Biochemist: This site on a Rhodopirellula protein disulfide-isomerase mixes greasy side chains, arginines and strand backbone that needs hydrogen-bond partners. How does a minibinder satisfy all three?

The target: MAAMTVFIGLVSSTASAEMPIIGKVVSSLSASKVARPSATELVSADTPMWHDDFDSGWAAARRSGRPMLIFITSEDCRFCDAMKQNTFCDASIRSRLANGFVPIILRPDTNPNILARIPVTTYPTTLLAVPRGKVIAHRVGYQPPDRLHELLGLAPSSPN

The starting binder: QGNLFNYQIEMTFIDPKTGQEILISDETYQVLMKNPKLRKFFKKVFKDPEIYDAFIEKMFENIDKLKKMSPKELEAFILKMIEKNPLLKKAYQ

Structural biologist: Every structure and outcome here is computed rather than measured. Initially, the binder's first strand pairs with target His138 and Val140, and its second with target Met4, Val6 and Ile8. Each candidate mutates the parent, the best binder so far.

Biochemist: What do Tyr7→Glu, Lys47→Asn and Leu66→Tyr do together?

Structural biologist: The modelled interface deteriorates. Glu7 keeps tyrosine's hydrogen bond to target His138 but loses target Ile136, and Tyr66 gives up leucine's contact with target Ile8. Position 47 only grazes the target either way. Lost hydrophobic packing may matter, but no mutation is isolated.

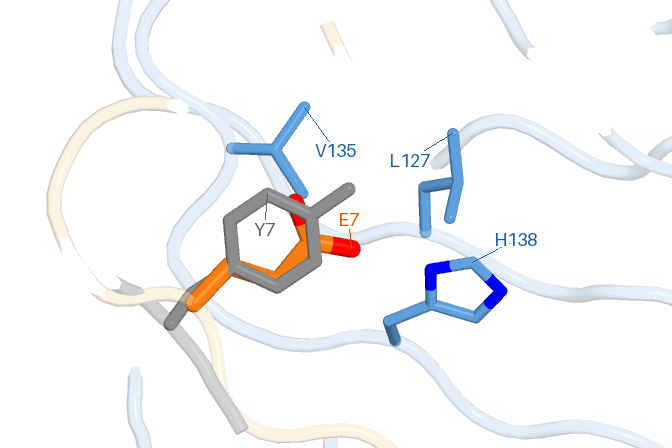
Tyr7→Glu near target Leu127, Val135 and His138, old binder overlaid on the new pose, with the old side chain gray, the new orange and target residues blue. Only one of the repeated predictions is pictured each time, with dashes for its possible hydrogen bonds; the discussion ignores those that don't recur across predictions.

Biochemist: And Glu10→Asp, Glu21→Lys and Leu74→His?

Structural biologist: They are predicted to impair binding severely, leaving no reliable pose. In the parent, Glu10 forms salt bridges with target Arg139 and Arg147, Glu21 hydrogen-bonds to target Thr5, and Leu74 meets target Ile8. Shorter reach, reversed charge or added polarity could each contribute.

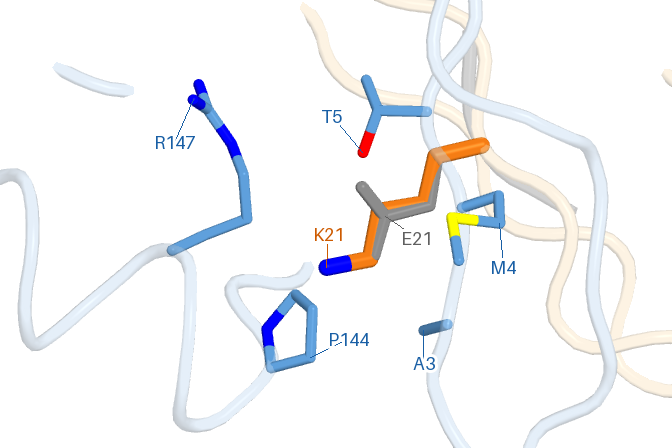
Glu21→Lys, overlaid on the parent's pose, near target Thr5, Pro144 and Arg147.

Biochemist: What about Phe46→Leu?

Structural biologist: This is expected to be a much weaker binder, with no dependable placement. Phe46, in the second helix, rests against target Thr122. Leucine is hydrophobic too, so the ring's size or flatness probably matters.

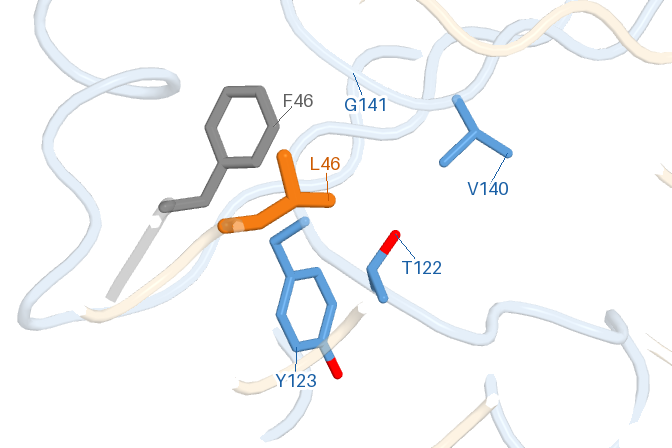
Phe46→Leu beside target Thr122, Tyr123, Val140 and Gly141.

Biochemist: Pro16→Ile, in the loop between the strands?

Structural biologist: Predicted binding is essentially unchanged, so the parent stays. Both residues touch target Phe79, suggesting that either nonpolar side chain serves.

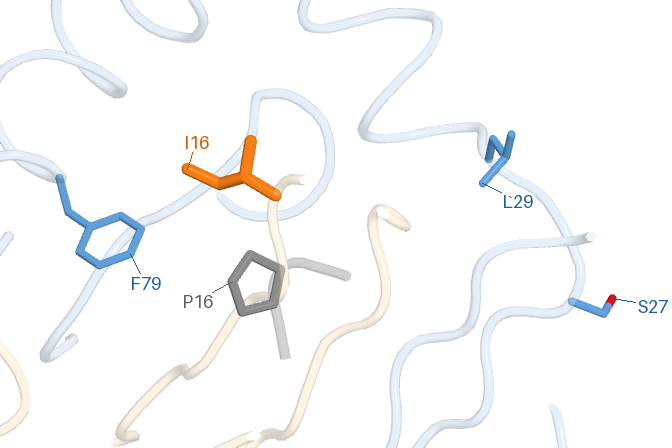
Pro16→Ile with target Ser27, Leu29 and Phe79.

Biochemist: How about Ile9→Ser, Gly19→Tyr and Ser25→Thr?

Structural biologist: The modelled interface improves, and this becomes the parent. On the first strand, Ser9 retains isoleucine's contact with target His138 and adds a hydrogen bond. Thr25 trades backbone bonds to target Ile8 and Gly9 for one to Thr5, plus contact with Val6. Tyr19 finds no steady partner. The pose shifts, bringing binder Phe5 and Tyr29 against target His138, while binder Tyr7 loses its hydrogen bond there. The credit cannot be divided.

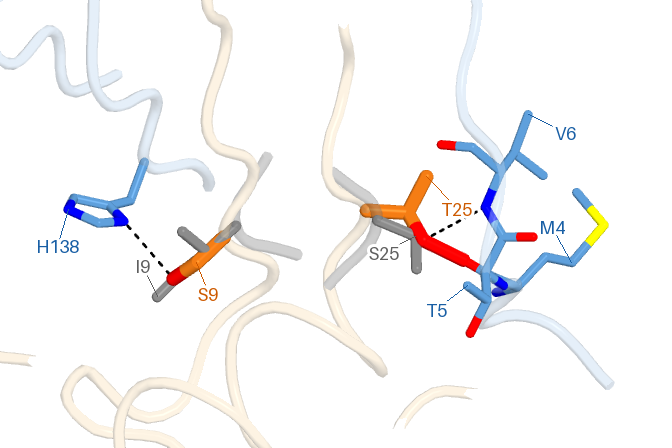
Ser25→Thr and Ile9→Ser with target Met4, Thr5, Val6 and His138, old binder overlaid on the new pose.

Biochemist: What follows from Asp26→Glu?

Structural biologist: Predicted binding is sharply impaired. Neither residue, in the first helix, holds a steady target contact. The pose moves and binder Phe5 leaves target His138, but the contacts do not explain so large a loss.

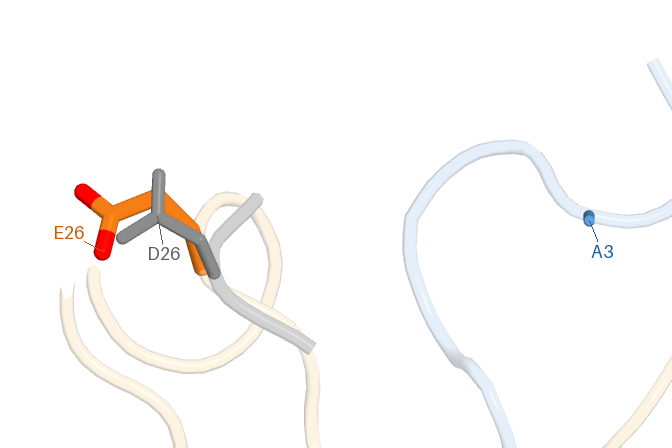
Asp26→Glu with target Ala3.

Biochemist: And Tyr7→Val?

Structural biologist: We expect a stronger binder, and it takes over as parent. Tyrosine, in the loop before the first strand, touches target Val135, Ile136 and His138. Valine keeps the first two and meets Ala137 instead of His138. A compact hydrophobic group apparently suits this patch, even though binder Phe5 loses target His138 here too.

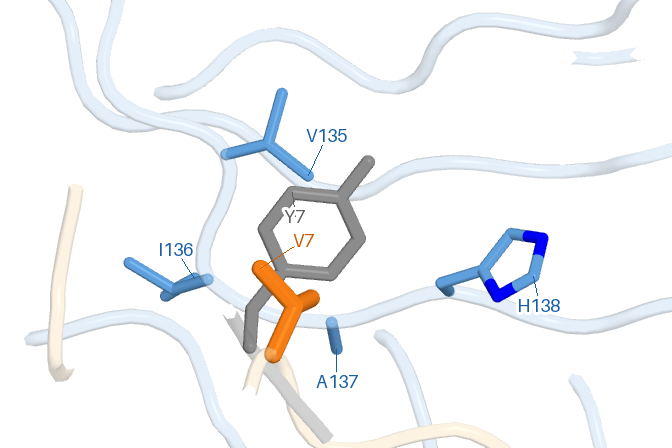
Tyr7→Val beside target Val135, Ile136, Ala137 and His138.

Biochemist: What does Glu10→Tyr do?

Structural biologist: The modelled interface deteriorates drastically, and no trustworthy pose emerges. Glu10 pairs its backbone with target His138 and Val140 and its carboxylate with target Arg139. Tyrosine can hydrogen-bond but cannot replace that charge, a likely cause.

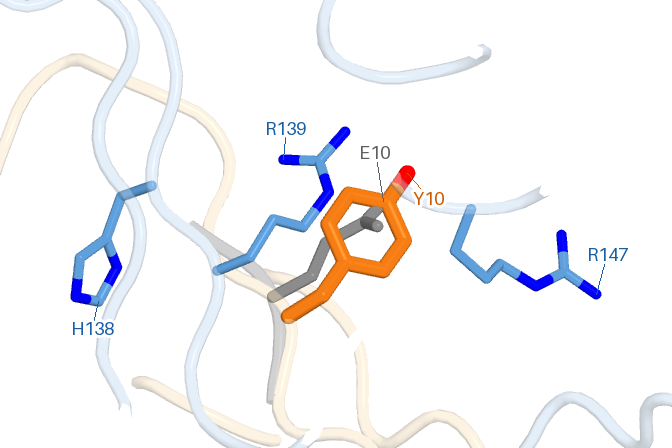
Glu10→Tyr near target His138, Arg139 and Arg147.

Biochemist: Gln8→Phe, Met11→Phe and Thr18→Leu?

Structural biologist: The candidate is expected to bind far more weakly, and its placement is uncertain. The parent's Gln8 hydrogen-bonds to target Arg139, which phenylalanine's side chain cannot do. Met11 lies against target Val140, where a rigid ring might crowd. Thr18 has no steady contact. Individual effects remain unresolved.

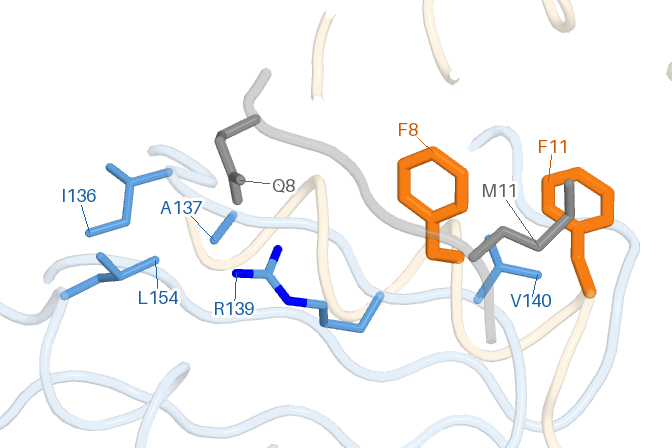
Gln8→Phe and Met11→Phe, overlaid on the parent's pose, near target Ile136, Arg139 and Val140.

Biochemist: Glu21→Ala, on the second strand?

Structural biologist: That is predicted to impair binding greatly, with no convincing pose. In this parent, Glu21 hydrogen-bonds to target Thr5 and forms a salt bridge with target Arg147. Alanine could still pair its backbone with target Met4 and Val6, so the side chain seems to be what counts.

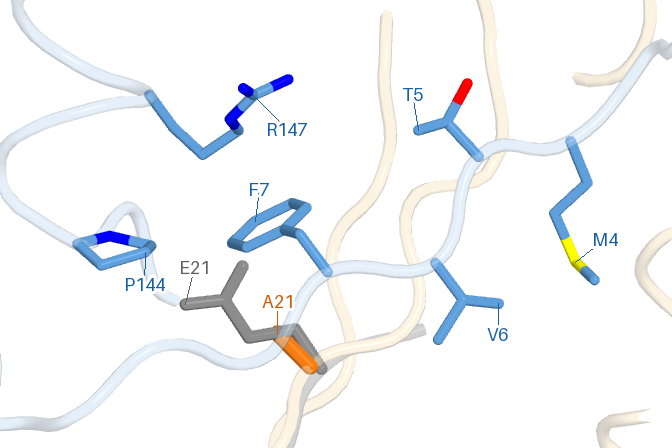
Glu21→Ala near target Met4, Thr5, Val6 and Arg147.

Biochemist: And Leu66→Phe?

Structural biologist: The modelled interface holds about level, and the parent stays. From the third helix, either residue reaches target Ile8. Some extra hydrophobic bulk seems tolerable, although the earlier tyrosine, alongside other mutations, lost that contact.

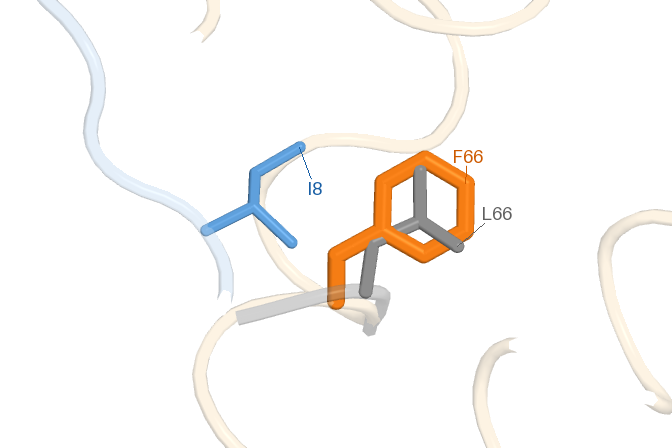
Leu66→Phe beside target Ile8.

Biochemist: What of Gln8→Asn, Met11→Leu and Glu21→Lys?

Structural biologist: A much weaker binder is expected, without a credible pose. Asn8 has less reach toward target Arg139, Leu11 changes the shape offered to target Val140, and Lys21 replaces target Arg147's partner with a like charge. Losing Glu21 might suffice, given the alanine result, so the other two cannot be judged.

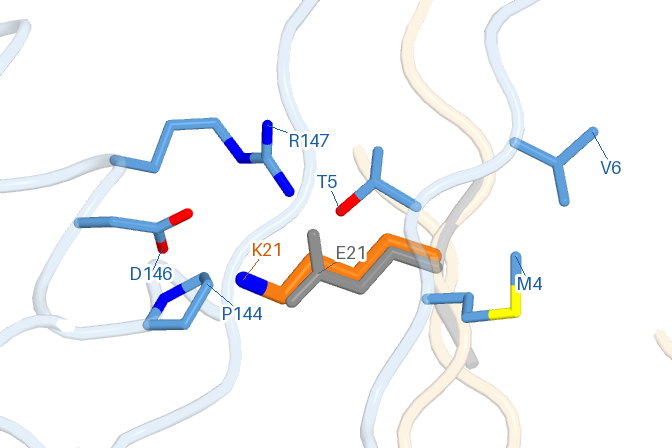
Glu21→Lys, overlaid on the parent's pose, near target Thr5, Asp146 and Arg147.

Biochemist: Val7→Lys?

Structural biologist: The modelled interface deteriorates badly. Valine's contacts with target Val135, Ile136 and Ala137 disappear, and lysine sits close to target Lys134. Repulsion and lost packing plausibly outweigh the new contacts that binder Phe5 and Gln8 make in the shifted pose.

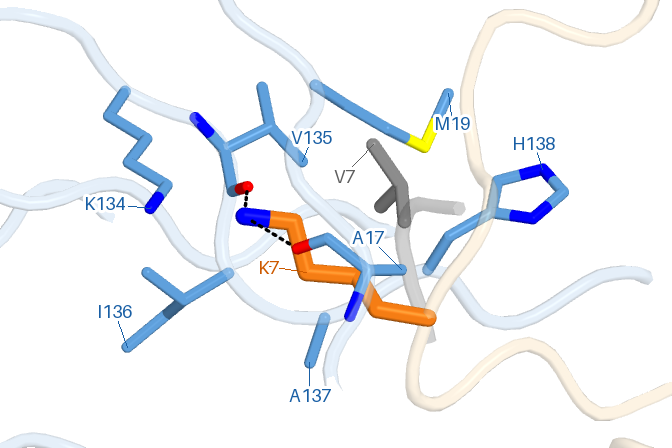
Val7→Lys near target Lys134, Val135, Ile136 and Ala137.

Biochemist: How do Pro16→His, Glu21→Tyr and Phe60→Leu fare?

Structural biologist: Together they are predicted to impair binding heavily. Tyr21 leans on target Arg147, but the salt bridge, the hydrogen bond to target Thr5 and the backbone pairing are gone. Position 16 only brushes target Arg78 and Phe79, and position 60 has no steady target contact, before or after. Position 21 is the likeliest cause, though not isolated.

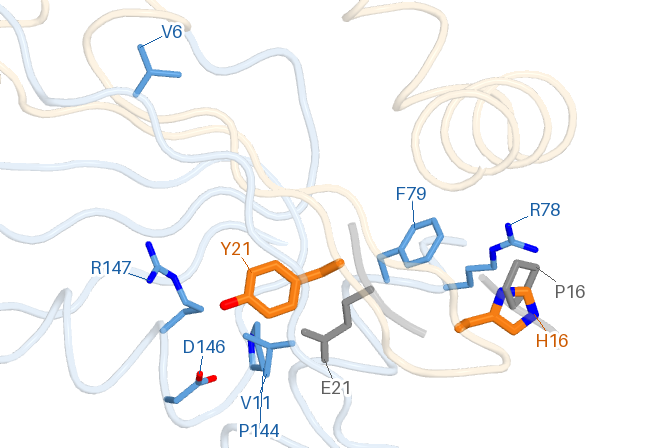
Glu21→Tyr and Pro16→His with target Arg78, Phe79, Pro144 and Arg147.

Biochemist: And Val7→Trp, Glu21→Leu and Tyr52→Val?

Structural biologist: Expected binding is far weaker, and the pose is unresolved. Trp7 brings bulk to the patch around target Val135, Leu21 offers target Arg147 no charge, and Val52 removes the ring that touches target Phe79. Any of them could contribute.

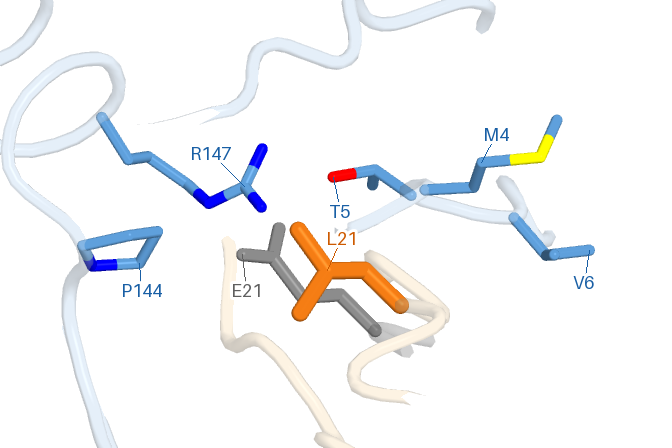
Glu21→Leu, overlaid on the parent's pose, near target Thr5, Pro144 and Arg147.

Biochemist: What about Glu10→Phe?

Structural biologist: Predicted binding is severely impaired, with no reliable placement. As with tyrosine, a ring appears to be a poor substitute for the salt bridge to target Arg139.

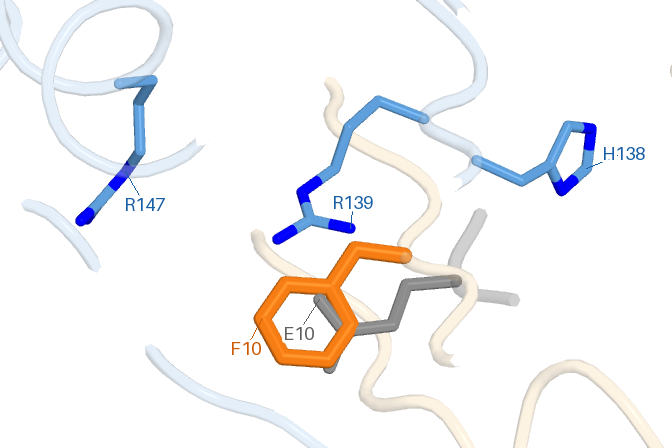
Glu10→Phe near target His138, Arg139 and Arg147.

Biochemist: Which design comes out best, and what does this target want?

Structural biologist: The one carrying Tyr7→Val, Ile9→Ser, Gly19→Tyr and Ser25→Thr, which has a confidently modelled interface and is expected to be a much stronger binder than the start.

Its sequence: QGNLFNVQSEMTFIDPKTYQEILITDETYQVLMKNPKLRKFFKKVFKDPEIYDAFIEKMFENIDKLKKMSPKELEAFILKMIEKNPLLKKAYQ

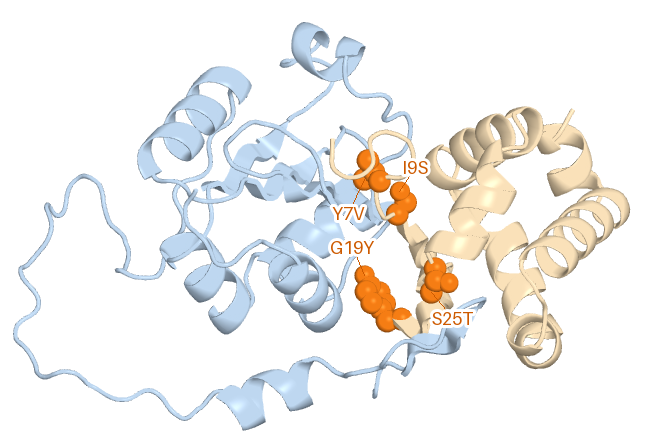
The final complex, target pale blue and binder pale orange, with side chains that differ from the start as orange spheres.

Structural biologist: The predictions favor two binder strands pairing with the target's backbone, with Glu10 facing target Arg139 and Glu21 facing target Thr5 and Arg147. They favor compact, hydrophobic valine at binder position 7 and the Phe46 ring against target Thr122, Val140 and Gly141. Binder Ile22, Ile63, Leu66 and Leu74 form a nonpolar cover over target Ile8, with phenylalanine tolerated at 66. Ser9 offers target His138 a hydrogen bond, though its benefit is not isolated. The predictions argue against removing either glutamate's charge, placing lysine near target Lys134, shrinking Phe46 to leucine, or lengthening Asp26 to glutamate.